Client: A cysteine sitting in a loop, right after a proline, marks the site on my target, a DUF4240 domain-containing protein from Streptomyces flaveolus.

The target sequence is: MNVESFWGLMETCRRQAEGRDARLAWMRNELSRRSQMEIVEFQLRLDQVTRQTFHWDLVAAAERIFGGRCSDDDFDYFGLWMVGLGGEIFGRAVLDPDALADAPEVLALAGRSWRDWGEDWPGWELLDYVASEAYELVTGDPDPCSEEFYAAVRAQRGEHVVSRGLAGERWNARAGAEATRRLPRLSTMFPFRAGS

My starting minibinder, 81 residues long, is: GRSRFEKYAPRPMTEEEEIEFERTMSILKKIWSFLRSIEKELKKAGAGENSEEMKIVRKKMAIVKLALFRLMKKKEPALMV

Computed backbone of the complex, before any changes:
């Protein structure tokens, strides 16, 4: 599975099911009909794609959407949620995070307290585990830790890939002038409020 | 900590971190095995997929499974690159 096929699968999922739970079920079922190698390659492509979000400008965009607080776990799950927006919006947003303002899913969050987001919460942690679950179904392995799966992923990736952390420089999404300059559309959609 | 974003520049675990990882993993595996044995006994007793007892056990198994997933992601630095 190459990156183009990965995005094709994500687009099919988005069209065939509504909501994260139904999409996870669809994806798990689809992957469980594929070879072990294809399931491992899905995880490799997901990891490759989510690594493109490792930029401080995207952290600032997430912080702005969340009202000024975004833990590293929140950001990790936000990057997985961005994959669910589709390849076109994802590709634009990793180059220019203000392009997230074009996503209907981001528009749906605007003007609402994060406390009221419910099912619209911009985090999709369980997407990161769907390939492991499909692998367990195909192999019949009862191991709850998925050690064989992660060993297969590691073996196929190799050891030459090294993360150097987040690209760019950290800046404060609560700094009004800088946020307006760097994220003009997101700053309008998600105005910072005292006590948020 | 979670607010420091250190996970995106992963380092090898210390010996103390590895000991705590293995201890936590062992505990979670024992809990999961216990819950799975209850699930099997309920099936043998004829509990349906929608029975209250089966729903409770499977909900607890899902919580433990999620904890195991999160733990494995911390151990696997190559998965963070």
């Amino acid at each position: 599975m190459n990156v183009e096929s990965f995005w094709g699968l994500m687009e099919t999922c988005r069209r065939q099911a509504e909501g994260r739970d139904a999409r996870l079920a669809w994806m798990r079922n689809e992957l469980s009909r594929r070879s072990q190698m294809e399931i491992v390659e899905f995880q490799l492509r997901l990891d490759q794609v989510t690594r493109q979000t490792f930029h401080w400008d995207l952290v600032a965009a997430a912080e702005r959407i969340f009202g000024g607080r975004c833990s590293d776990d929140d950001f990790d799950y936000f990057g997985l949620w961005m994959v669910g927006l589709g390849g076109e919006i994802f590709g634009r947003a990793v180059l220019d995070p203000d392009a997230l303002a074009d996503a209907p899913e981001v528009l749906a969050l605007a003007g609402r307290s994060w406390r009221d987001w419910g099912e619209d919460w911009p985090g999709w942690e369980l997407l990161d585990y769907v390939a492991s679950e499909a692998y367990e179904l195909v192999t019949g392995d009862p191991d709850p830790c998925s050690e064989e799966f992660y060993a297969a992923v590691r073996a196929q990736r190799g050891e030459h890939v090294v993360s150097r952390g987040l690209a760019g420089e950290r800046w404060n999404a609560r700094a009004g002038a800088e946020a307006t300059r760097r994220l003009p559309r997101l700053s309008t959609m998600f105005p910072f409020r005292a006590g948020s | 900590g979670r607010s420091r974003f250190e996970k995106y520049a992963p380092r090898p675990m210390t010996e103390e971190e590895e000991i705590e990882f293995e201890r936590t993993m062992s505990i979670l595996k024992k809990i999961w095995s216990f819950l799975r044995s209850i699930e099997k006994e309920l099936k043998k007793a004829g509990a349906g997929e929608n029975s209250e007892e089966m729903k409770i056990v499977r909900k607890k198994m899902a919580i433990v499974k999620l904890a195991l997933f999160r733990l494995m992601k911390k151990k696997e630095p190559a998965l963070m690159v």

How do they fit together?

Consultant: The structures and binding effects here are all computed estimates, which only experiments could confirm. The binder's two helices lie around that cysteine, the target's Cys145, with the second also crossing the target's Tyr129. The binder's N-terminal loop reaches a separate patch around the target's Trp56 and Phe75. The starting design is the current lead.

Client: What does the binder mutant K65L/V81A do?

Consultant: Lys65, in the second helix, forms a salt bridge with the target's Glu136 and rests on Pro144. Val81, at the tail, touches the target's Val161 and Ser163 and hydrogen-bonds to Arg51 through its backbone. Predicted binding is about the same, so neither change is kept. Leu65 still meets Pro144, while Ala81 has no lasting contact. The salt bridge and tail contacts seem dispensable, though the changes could mask each other.

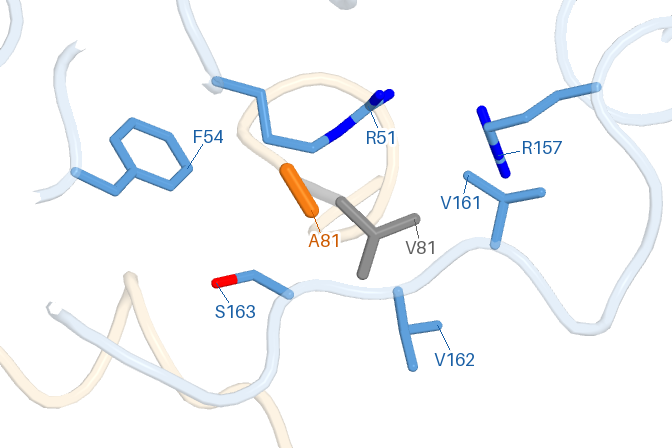
V81A near the target's Arg51, Val161 and Ser163, with the old side chain in gray, the new one in orange and target residues in blue. In every panel, a dashed line is a polar contact in that particular model; some don't hold up in repeat predictions, and the text doesn't count them.

Client: And M80A?

Consultant: Met80, at the end of the second helix, only grazes the target's Phe54 and Ser163. The mutant scores level with the current lead and is set aside. Ala80 makes no consistent contact, and the methionine probably had little to give up.

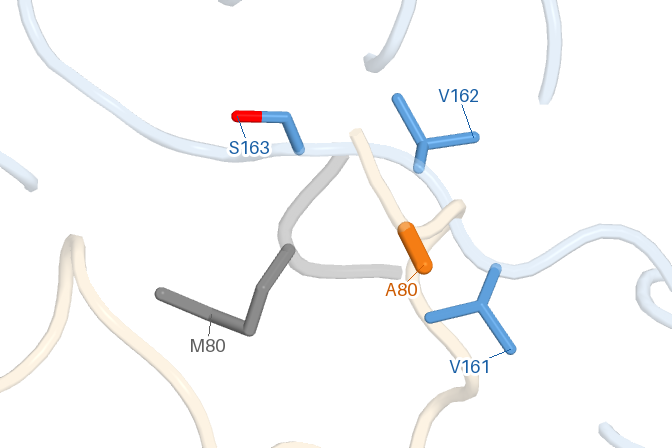
M80A beside the target's Val161, Val162 and Ser163.

Client: What about L79K, next door?

Consultant: Leu79 brushes the target's Asp47, Tyr150 and Arg157. There is no clear predicted gain or loss, so leucine stays. Lys79 lies against the target's Phe54 and pairs with Asp76, but the binder's Lys65 and Met72 each lose a contact, which may cancel the benefit.

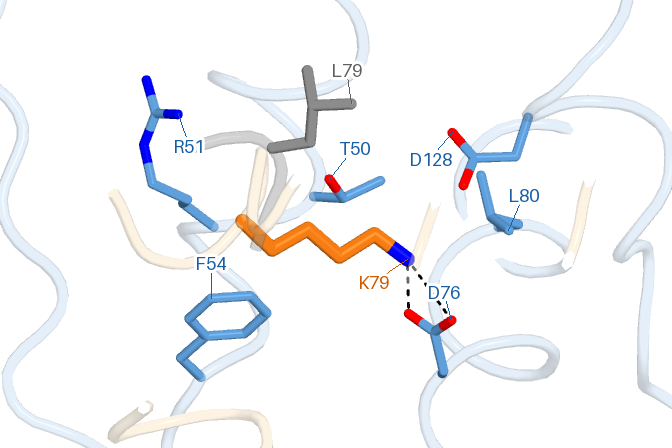
L79K with the target's Arg51, Phe54 and Asp76.

Client: How does Y8K fare?

Consultant: Tyr8, in the N-terminal loop, nestles against the target's Phe54, Phe75, Gly165 and Leu166. Its side chain hydrogen-bonds to the backbone of Asp72 and Asp76, and its own backbone to Ser163 and Gly165. The mutant is expected to be a weaker binder and is dropped. Lys8 holds on to nothing, and neighboring Lys7 loses its salt bridge to the target's Asp73. A flexible, charged chain is probably a poor substitute for a ring among these nonpolar groups.

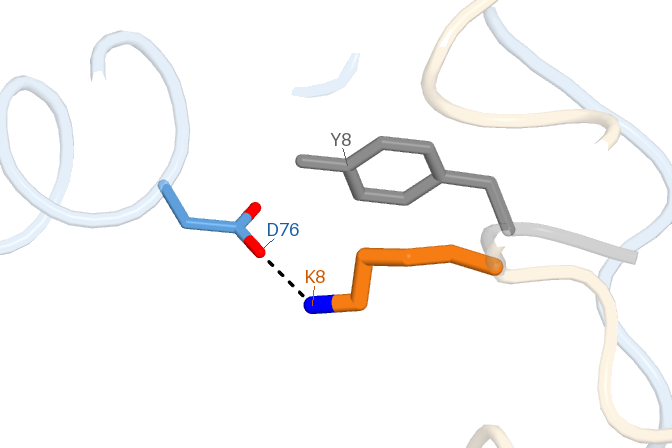
Y8K near the target's Asp76.

Client: What happens with A9L?

Consultant: Ala9, in the same loop, makes glancing contact with the target's Ser163 and Gly165. Predicted binding hardly moves, and alanine remains. Leu9 settles on Gly165, but a glycine likely offers little surface for a large side chain to bury.

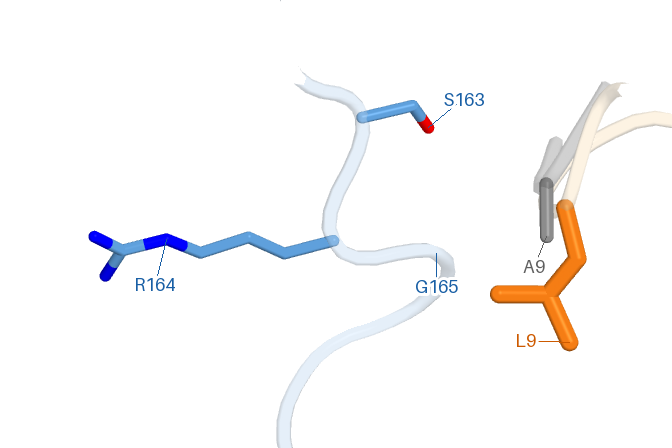
A9L alongside the target's Ser163, Arg164 and Gly165.

Client: And A78V?

Consultant: Ala78, late in the second helix, just reaches the target's Arg157. This mutant comes out about even in the predictions and is not adopted. Val78 touches the target's Phe54, and the binder's Glu76 gains a salt bridge to Arg157, while Val81 leaves Val161. The tail seems to trade contacts without net benefit.

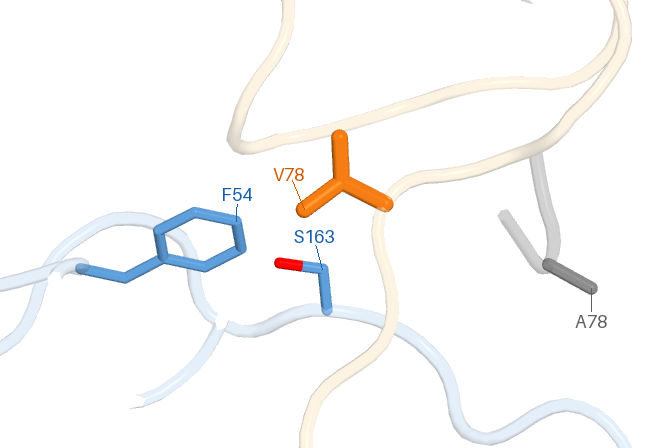
A78V with the target's Phe54 and Ser163.

Client: What does Y8F do?

Consultant: It removes the hydroxyl from Tyr8, whose ring sits against the target's Phe54, Phe75 and Leu166 and whose side chain bonds to the backbone of Asp72 and Asp76. This is a predicted gain, and the mutant becomes the current lead. Phe8 keeps those ring contacts and its backbone bonds to the target's Ser163 and Gly165, and now simply presses against the two aspartates. Taken with the lysine result, this suggests the ring is what matters. The hydroxyl's bonds may not repay the cost of stripping away its water.

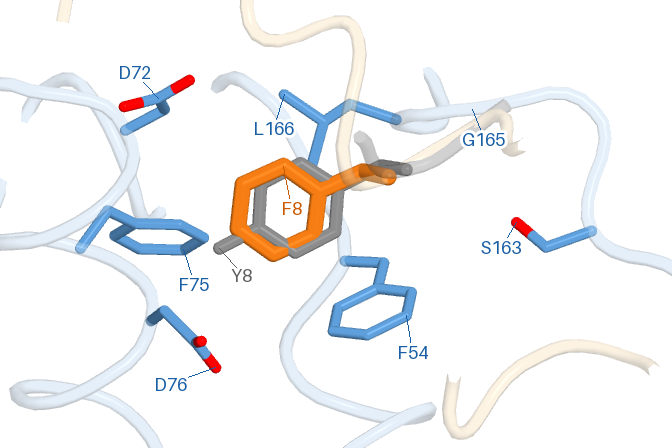
Y8F among the target's Phe54, Asp72, Phe75, Asp76 and Leu166.

Client: With Phe8 in place, what about F5G?

Consultant: Phe5, also in the loop, is surrounded by the target's Trp56, Val59, Ser71, Asp72, Phe75, Leu166 and Arg170. Predicted binding is weaker, so Phe5 stays. Gly5 only skims Trp56, Asp72 and Leu166. It likely leaves a hydrophobic pocket empty and makes the loop floppier.

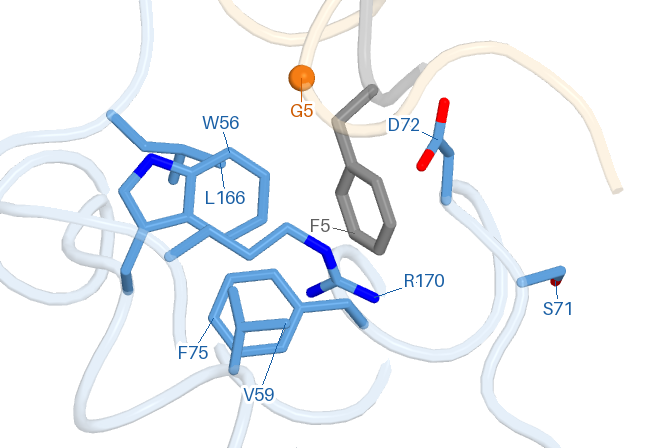
F5G with the target's Trp56, Val59, Phe75 and Leu166.

Client: How about L66M?

Consultant: Leu66, in the second helix, leans on the target's Tyr129. The mutant scores about the same as the current lead, which stands. Met66 keeps Tyr129 and adds the target's Leu126, while the binder's Met25 and Lys29 slip off Cys145. Either flexible hydrophobic side chain appears to serve.

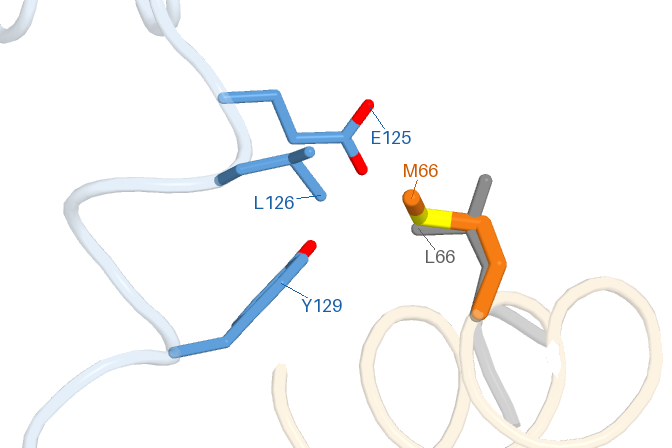
L66M beside the target's Glu125, Leu126 and Tyr129.

Client: And the pair M25I/F69V?

Consultant: Met25, in the first helix, touches the target's Cys145, and Phe69, in the second, lies on Tyr129 and Glu133. Predicted binding is essentially unchanged, and neither is carried forward. Ile25 has no regular partner, but Val69 meets both Tyr129 and Cys145, perhaps making up for it.

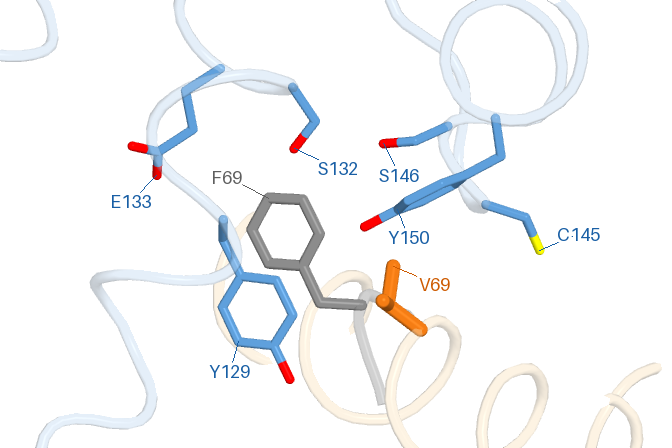
F69V with the target's Tyr129, Glu133 and Cys145.

Client: What about R23E/F69L?

Consultant: Arg23, in the first helix, has no persistent contact with the target, and Phe69 again starts on the target's Tyr129 and Glu133. The predictions show no real difference, so the current lead holds. Glu23 stays out of the interface, and Leu69 touches Tyr129 and Cys145, as valine does. Position 69 may not need an aromatic ring, although both replacements come with a second change.

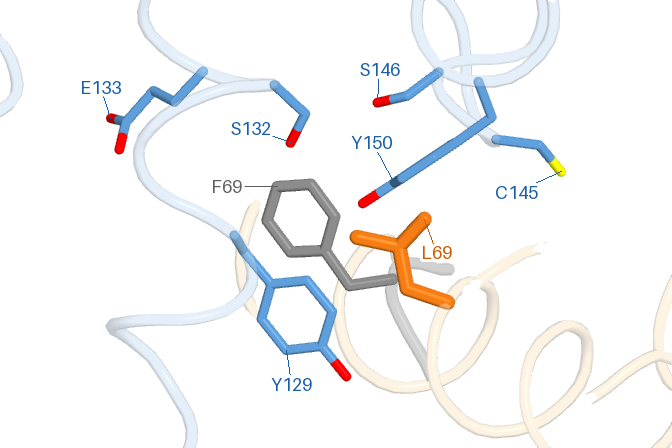
F69L with the target's Tyr129, Glu133 and Cys145.

Client: What does L79K do on the Phe8 background?

Consultant: Here Leu79 merely brushes the target's Val161. The mutant is expected to bind about as well and is not kept. Lys79 only grazes the target's Asp47 and Arg157. Its earlier salt bridge does not recur, suggesting that this position has no fixed partner.

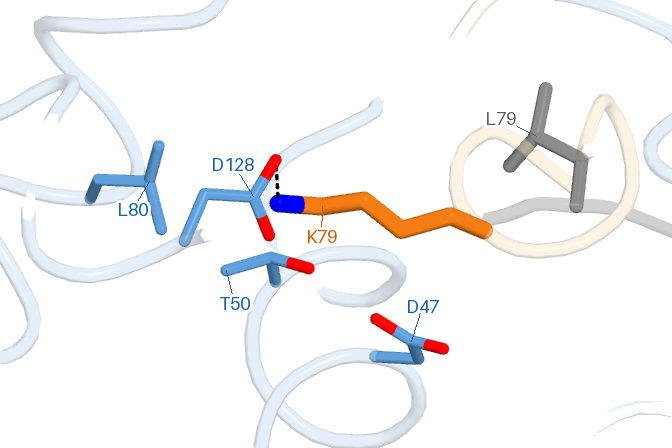
L79K near the target's Asp47, Thr50 and Asp128.

Client: And P77A/M80A?

Consultant: Both lie near the end of the second helix, where Pro77 has no steady partner and Met80 lightly touches the target's Val161. The mutant scores above the current lead and replaces it. Ala77 now rests on the target's Arg164, as does the binder's Pro10, while Ala80 still just reaches Val161. The backbones of the binder's Glu6 and Lys7 gain hydrogen bonds to the target's Asp72, though Phe8 loses its bond to Ser163 and the first helix loses contact with Cys145. Replacing proline may let the helix end more regularly. M80A alone is neutral on the starting design, which hints at P77A, but that change is never seen alone, so the credit belongs to the pair.

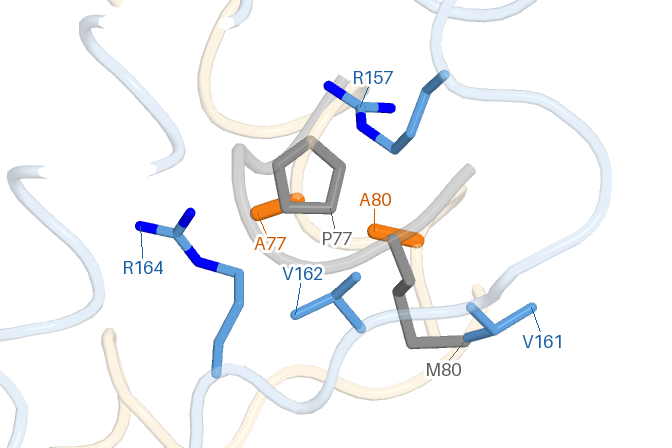
P77A/M80A with the target's Arg157, Val161 and Arg164.

Client: Building on that, what about K75R?

Consultant: Lys75, in the second helix, is at the edge of contact with the target's Glu147. No shift in binding is predicted, and lysine stays. Arg75 is just as marginal, so the swap likely preserves the charge and adds little else.

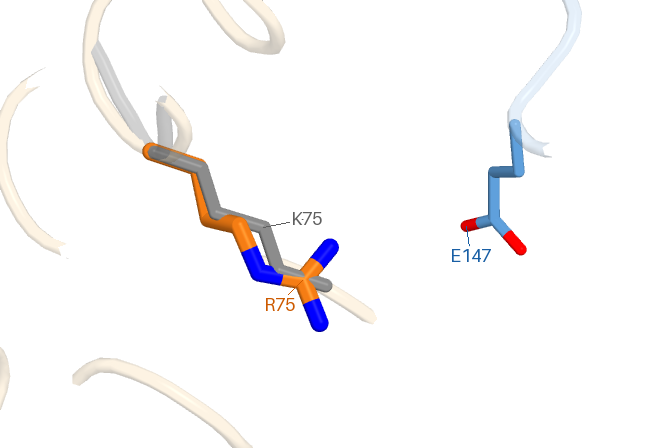
K75R near the target's Glu147.

Client: And F5D?

Consultant: Phe5 sits among the target's Trp56, Val59, Ser71, Asp72, Phe75 and Leu166. The result is a predicted loss, and the change is discarded. Asp5 finds no stable contact, the binder's Ser3 and Glu6 lose backbone hydrogen bonds, and Phe8 leaves the target's Phe54. Like glycine, aspartate cannot fill the pocket, and its charge probably suits neither the nonpolar lining nor nearby Asp72.

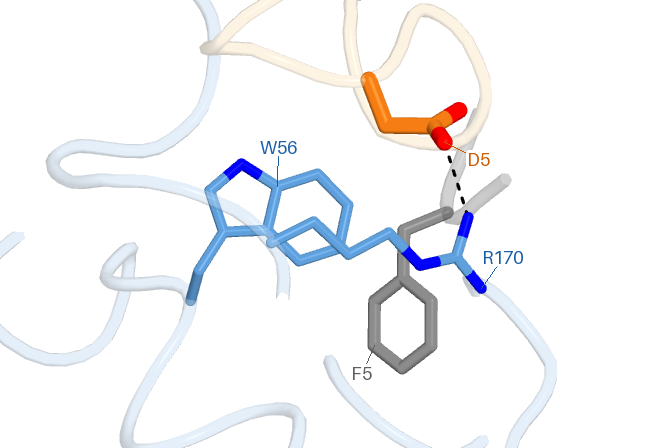
F5D with the target's Trp56 and Arg170.

Client: Which design comes out best overall?

Consultant: The one carrying Y8F/P77A/M80A. It is expected to be a much stronger binder than the starting design, and its interface is modelled with confidence.

Its sequence is: GRSRFEKFAPRPMTEEEEIEFERTMSILKKIWSFLRSIEKELKKAGAGENSEEMKIVRKKMAIVKLALFRLMKKKEAALAV

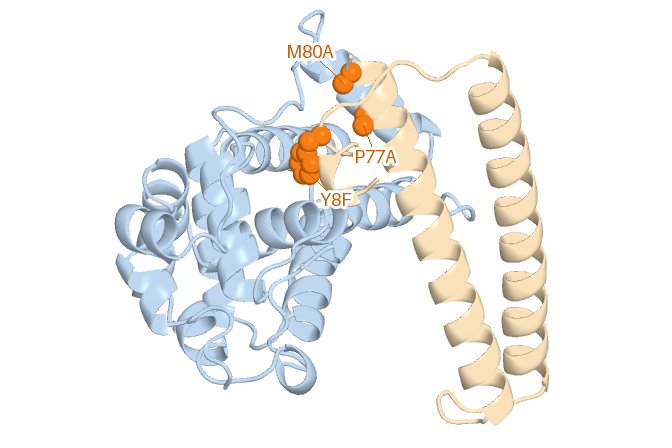
The final complex, with the target in pale blue, the binder in pale orange and the side chains that differ from the start as orange spheres.

Client: So what does this target want from a binder?

Consultant: The predictions favor two aromatic anchors in the binder's N-terminal loop: Phe5 against the target's Trp56, Val59 and Phe75, and Phe8 against Phe54, Phe75 and Leu166. They disfavor glycine or aspartate at position 5 and lysine at position 8, where phenylalanine also outdoes tyrosine.

Along the helices, the models place hydrophobic side chains at binder positions 32, 66, 68, 69 and 72, covering the target's Tyr129, Pro144, Cys145 and Tyr150, with some apparent freedom at 66 and 69. Around them, the binder's Lys7, Lys65, Arg70 and Lys73 meet acidic target residues, and Glu76 pairs with the target's Arg154, though no mutant isolates the value of these salt bridges. Near the C-terminus, the predictions favor alanines at 77 and 80 together, while the extra bulk or charge tried at 78 and 79 brings no expected benefit.